# Substitutions in a minibinder against a DUF551 protein

The target is a DUF551 domain-containing protein from Enterobacterales.

Target sequence: MEWIKCSERMPEDRSGVLLWDADLEEVISGHYSHKTQLFYHHGHLIENEITHWCMPPQPEFFKLVVASN

Starting minibinder, 88 residues: QIYFNAYNMSIEDLEELSEVLEEIIKSSSSKKLRDLAEDALQIVDDYRNALENGEFEEEDDEDEQLMRSEFQTKIAYGLYQISQALAQ

A model of the two together, with the target as the first chain:
Amino acid sequence: MEWIKCSERMPEDRSGVLLWDADLEEVISGHYSHKTQLFYHHGHLIENEITHWCMPPQPEFFKLVVASN
Amino acid sequence: QIYFNAYNMSIEDLEELSEVLEEIIKSSSSKKLRDLAEDALQIVDDYRNALENGEFEEEDDEDEQLMRSEFQTKIAYGLYQISQALAQ
């Protein structure tokens, strides 16, 4: 996955992306509004500093190996 | 091996994913894997409950579909992290 700095470019308008919340030091999901120039999660403004974003993983099948045998 | 597509899971698929994540939490010797599985399980359970309550049935409601996408995206990220940890 390639993380993109918000200082270099912003995501497409209202497109689901992964966000790095620099204040909490955690990854959250959300979107960017070109109209307001702000980030949102589940309809709520994200007030913390978002410094990076990333396209979500492609919709491929994920292989999970269950510990068995 | 079990295959999941985070962007096209029915309630039944989500129940199956929850069971796999619970097994990782209960039986994995890796704290990193248990922690990742706990994080993913919370989001999977929240999304499953929302689907059961009919919270995303209006396909023309852009805000509802964005919210659905935000659940799916976080699940996809959780599965990606678990997959990478298993590969190490």

All structures and binding outcomes described here were computed, and none was measured.

1. The first mutant, E62D/T73D/Y77F in binder helix 3, was predicted to bind more weakly than the starting design, which remained the current lead. The shorter Asp62 lost the salt bridge to target Arg14, and positions 73 and 77 both lost contact with target Leu18 as the binder adopted a different pose. Placing a charged aspartate near that hydrophobic residue may have contributed.

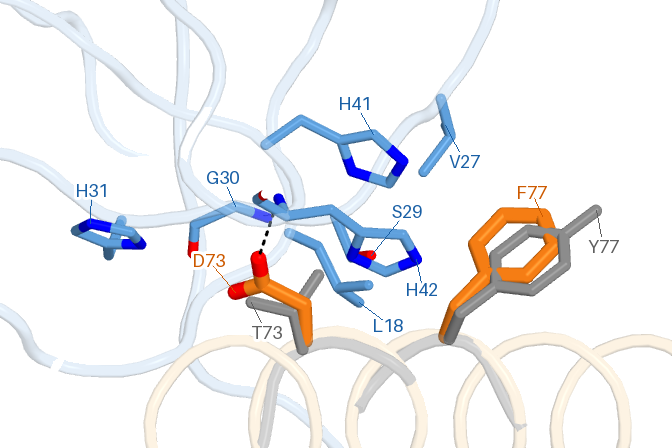
T73D and Y77F near target Leu18, Val27, Ser29 and His42, with the old binder laid onto the new pose, old side chains gray, new ones orange and target residues blue. Dashes in these pictures mark polar contacts in a single prediction; a bond that most other predictions lack is treated as absent in the text.

2. L66F, also in helix 3, was predicted to weaken binding. Phenylalanine lay against target Arg14 and His31 as leucine had, but binder Asp63 lost its salt bridge to that arginine. The larger ring may have disturbed the neighboring charge pair.

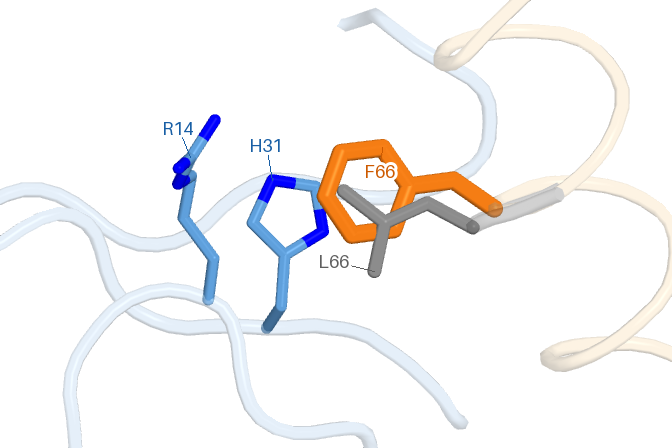
L66F beside target Arg14 and His31.

3. M67P was predicted to destabilize the complex severely. Met67 had rested against target His42, and the mutant could not be placed reliably on the target. Proline lacks the backbone NH that helical hydrogen bonding needs, so it probably distorted helix 3.

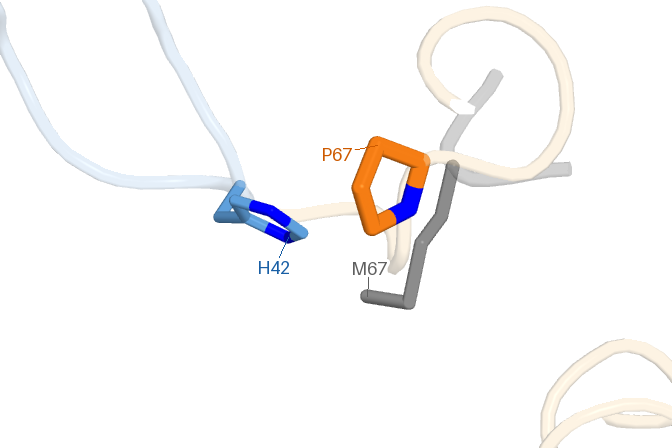
M67P next to target His42.

4. Y3W/M67L/T73M was predicted to diminish binding greatly. In the current lead, Tyr3 of strand 1 met target Phe61 and Lys63, Met67 met target His42, and Thr73 sat among target Leu18, Ser29 and Pro56. No dependable pose emerged for the mutant. Methionine may have been too long for the space at 73, but the other substitutions could also have been responsible.

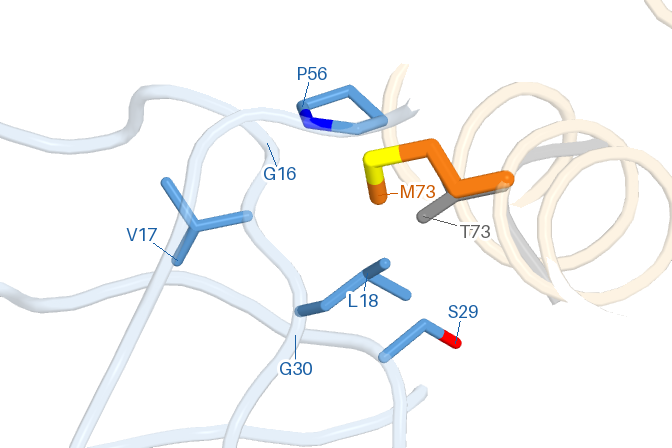
T73M among target Leu18, Ser29 and Pro56.

5. The F4Y/V20I/E70N mutant was predicted to bind far more weakly, and its placement was uncertain. Binder Phe4 and Val20 had touched target Leu64 and Val66, respectively, while Glu70 in helix 3 had formed hydrogen bonds with target Ser29, His31 and His42. Disruption of that polar network was a plausible cause, though this mutant could not establish it.

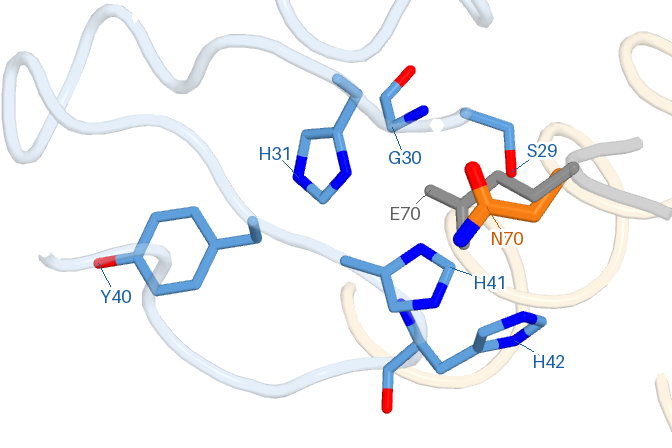
E70N with target Ser29, Gly30, His31 and His42.

6. L17F, in helix 1, was predicted to leave binding about the same and was not kept. Leu17 had only grazed target Leu64, and phenylalanine found no lasting contact. A position so peripheral apparently had little to gain from a larger hydrophobic side chain.

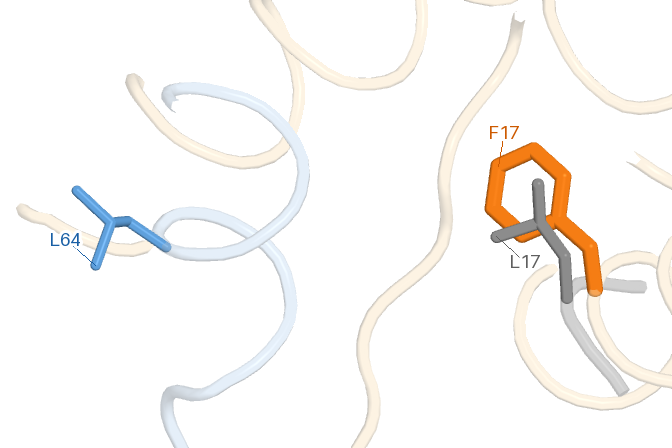
L17F and target Leu64.

7. Together, N5L/E62Q/L66S were predicted to weaken binding. Binder loop residue 5 moved from target Phe61 to Pro59 and Glu60, and binder Tyr7 lost its hydrogen bond to the backbone of target Pro57. Gln62 and Ser66 both formed hydrogen bonds with target Arg14, but these may have been poor replacements for glutamate's salt bridge and leucine's packing.

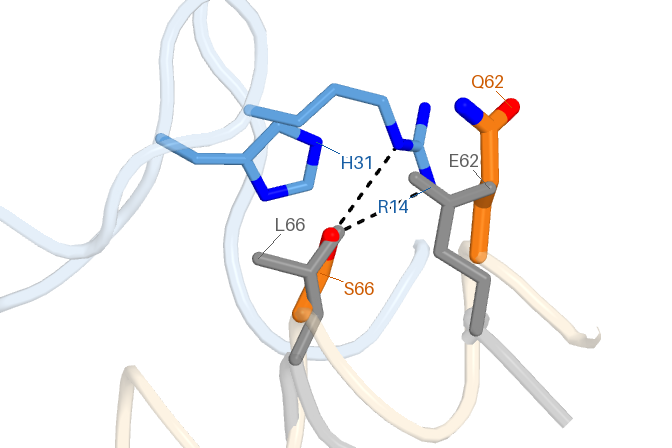
L66S and E62Q near target Arg14 and His31.

8. T73V, in helix 3, was predicted to strengthen binding greatly, and this mutant became the current lead. Valine kept threonine's contacts with target Leu18 and Pro56, gave up Ser29, and added Gly16 and Val17. Binder Glu70 also gained a hydrogen bond to the backbone of target His31. Valine has nearly the shape of threonine, with a methyl in place of the hydroxyl. It probably suited this largely nonpolar patch because it filled the same space without the cost of stripping water from a polar group.

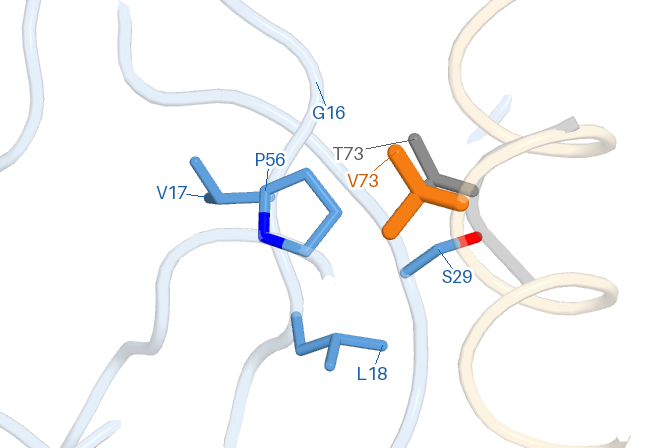
T73V among target Gly16, Val17, Leu18, Ser29 and Pro56.

9. Made alone on the current lead, E70N was predicted to destabilize the complex sharply. The glutamate had been hydrogen-bonded to target Ser29, His31 and His42, and with asparagine no trustworthy pose remained. The shorter, neutral side chain probably could not sustain that network. This substitution might therefore have been enough to explain mutant 5.

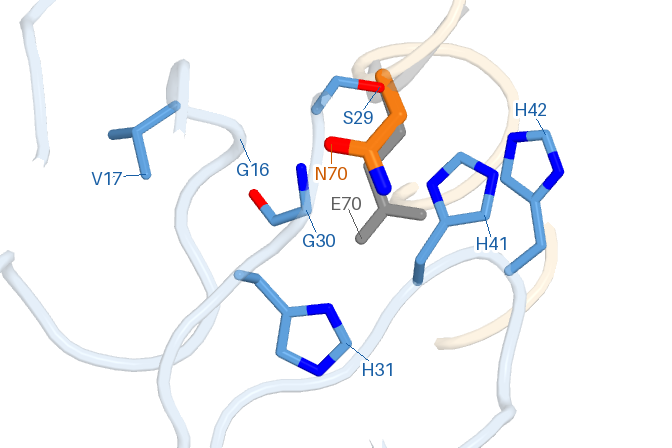
E70N laid onto the earlier design's pose, near target Ser29, His31 and His42.

10. Predicted binding hardly changed with S83D, late in helix 3, and serine was retained. Ser83 had made a hydrogen bond to the backbone of target Lys63, whereas aspartate had no consistent partner. That bond appeared to be dispensable.

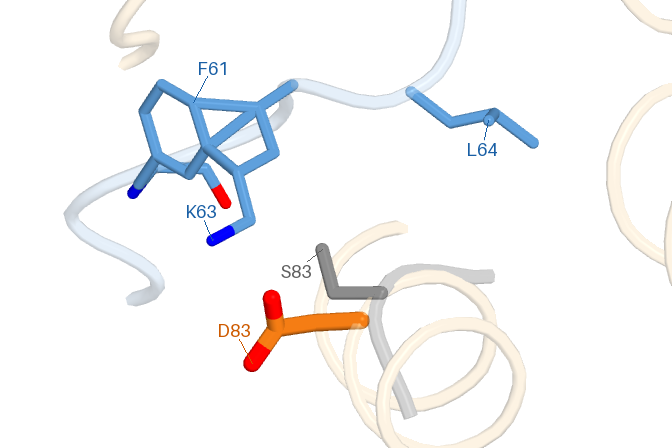
S83D near target Phe61, Lys63 and Leu64.

11. F4Y/L17P/L86F was predicted to diminish binding. Phe4 in strand 1 had packed against target Leu64, but tyrosine only brushed target Pro59 and Glu60. Pro17 made no lasting contact, and residue 86 stayed in marginal contact with target Val65. Either the lost hydrophobic packing or a proline within helix 1 could have accounted for the result.

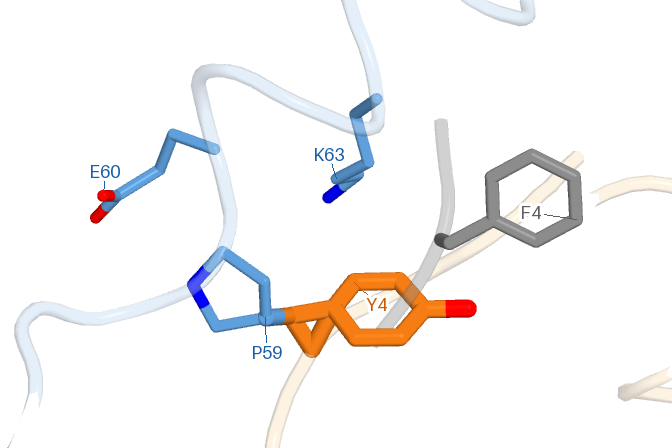
F4Y near target Pro59, Glu60 and Lys63, with the old binder laid onto the new pose.

12. I2Q, in strand 1, was predicted to have little effect on binding, so the current lead stood. Glutamine lost isoleucine's packing against target Val66 but preserved the main-chain hydrogen bond with target Leu64. Strands pair through their backbones, which may explain the tolerance for a different side chain.

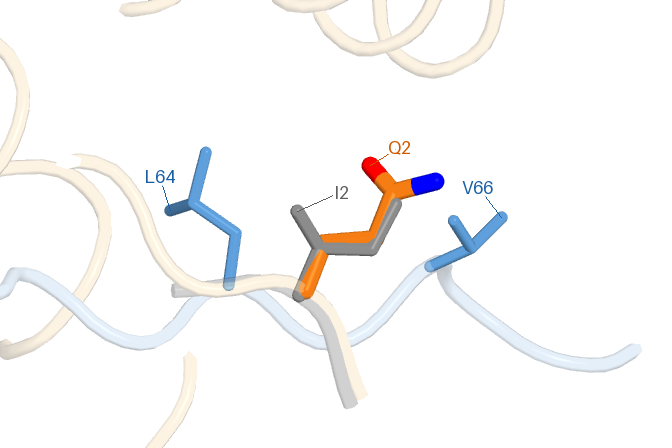
I2Q alongside target Leu64 and Val66.

13. With A6V, in the loop after strand 1, the complex was predicted to be about as stable as before, and alanine stayed. Valine lost alanine's contact with target Phe62, while target Leu64 exchanged binder Leu79 and Ile82 for Val20. The hydrophobic contacts seemed to rearrange without a net benefit.

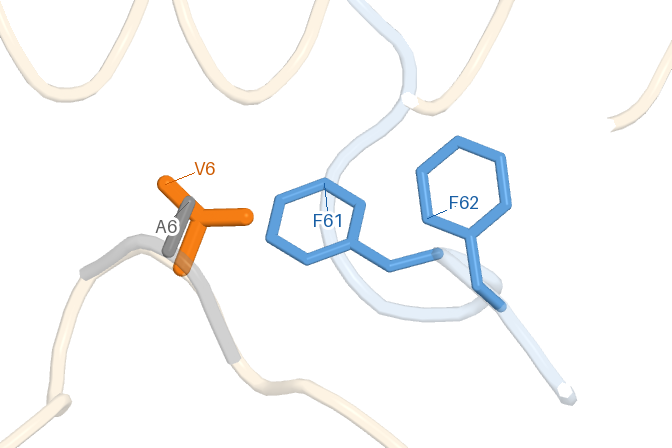
A6V near target Phe61 and Phe62.

14. Y7W/L17M/V73Y was predicted to weaken binding drastically, leaving no reliable pose. Binder Tyr7 had lain against target Pro56 and Phe62, Leu17 had been peripheral, and Val73 had nestled among target Gly16, Val17, Leu18 and Pro56. Tyrosine may have overfilled that site, as suspected for methionine, although neither was tested alone.

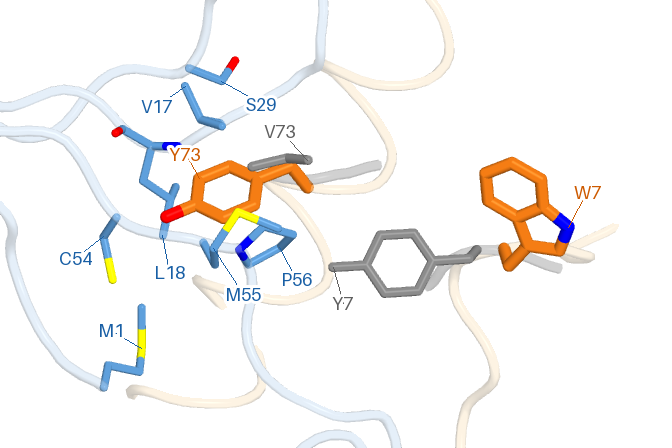
V73Y and Y7W laid onto the earlier design's pose, near target Val17, Leu18, Met55 and Pro56.

15. The I82R mutant was predicted to bind much more weakly. Ile82 in helix 3 had packed against target Leu64, whereas arginine held no steady contact. Binder Ile2, Phe4 and Ala6 also lost their packing against target Val66, Leu64 and Phe62, respectively. A long, charged side chain probably unsettled this whole hydrophobic cluster.

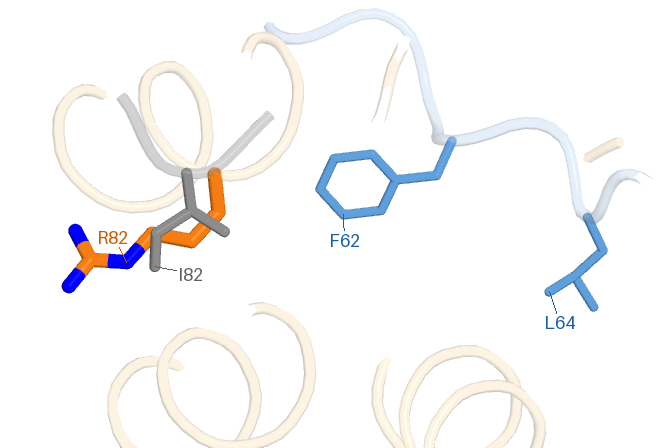
I82R near target Phe62 and Leu64.

16. L66H left predicted binding essentially unchanged and was not carried forward. Histidine gave up leucine's contacts with target Arg14 and Ser15 but added a hydrogen bond to target His31. Binder Asp63 lost its salt bridge, as it had with L66F. Here the new bond, along with one from binder Ser69 to the backbone of target Gly16, may have compensated.

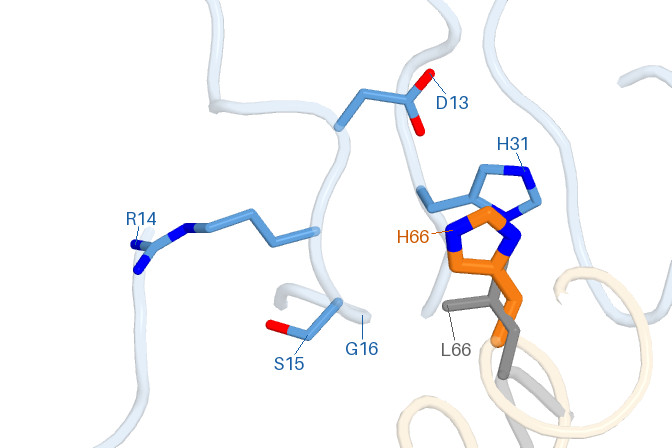
L66H with target Arg14, Ser15, Gly16 and His31.

17. K74L, in helix 3, was predicted neither to boost nor to diminish binding appreciably, and lysine was kept. Leucine still touched target Ile28, though no longer Ser29. Lysine's contribution may have come mainly from its hydrocarbon stem, which leucine could imitate.

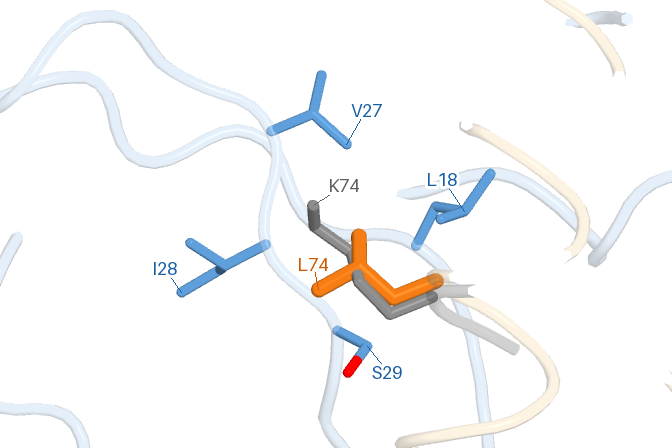
K74L beside target Val27, Ile28 and Ser29.

18. I2Q/E38S/S69K was predicted to boost binding, and all three substitutions entered the current lead. Gln2 kept the backbone pairing with target Leu64, residue 38 in helix 2 had no stable target contact before or after, and Lys69 in helix 3 only skimmed target Gly16, as serine had. Elsewhere, binder Tyr7 regained its starting contacts with target Pro57 and Pro59, and Val73 traded target Gly16 for Ser29. These shifts did not clearly explain the gain. I2Q alone had been neutral, which pointed to the other substitutions or to the combination.

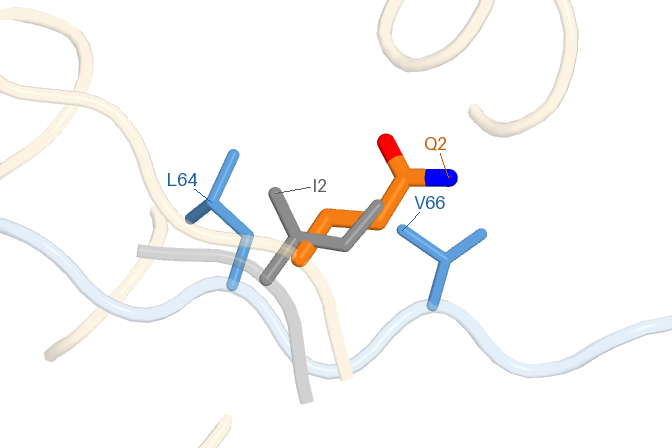
I2Q next to target Leu64 and Val66.

The best design overall was mutant 18, carrying I2Q/E38S/S69K/T73V. It had a confidently modelled interface and was predicted to bind far more tightly than the starting design.

Final sequence: QQYFNAYNMSIEDLEELSEVLEEIIKSSSSKKLRDLASDALQIVDDYRNALENGEFEEEDDEDEQLMRKEFQVKIAYGLYQISQALAQ

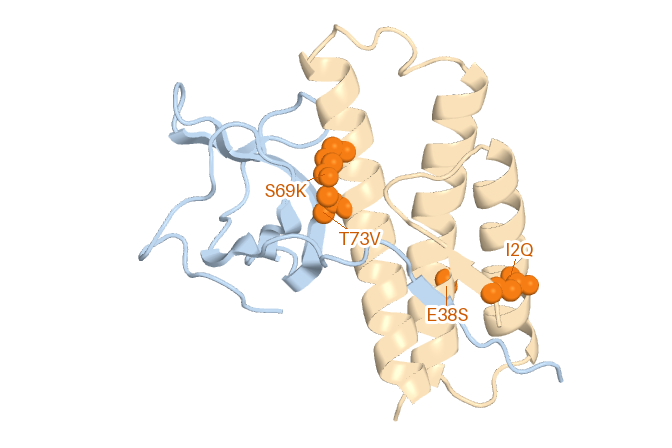
The final complex, with the target pale blue, the binder pale orange and the side chains that differ from the start as orange spheres.

## What this target wants from a binder

The predictions favor a helix anchored at binder positions 70 and 73. Position 70 calls for glutamate, within a hydrogen-bond network involving target Ser29, His31 and His42. Position 73 did best with valine, a compact, nonpolar side chain facing target Val17, Leu18 and Pro56. Around them, binder Met67 and Phe71 met target His42, Tyr77 and Tyr80 covered nonpolar surface around target Met1, and Asp63 paired with target Arg14.

The predictions also favor a short strand paired with the backbone of target Phe62 and Leu64, with binder Phe4, Leu79 and especially Ile82 providing hydrophobic packing against those residues. Positions 2, 6, 17, 74 and 83 each tolerated the substitution tried there alone, and position 66 accepted histidine better than phenylalanine.

The clearest things to avoid, judging by predicted binding, are asparagine at 70, proline at 67 in the interface helix and arginine at 82. Charged or bulky residues at 73 and the loss of glutamate at 62 also look unfavorable, though that evidence came only from mutants with several substitutions.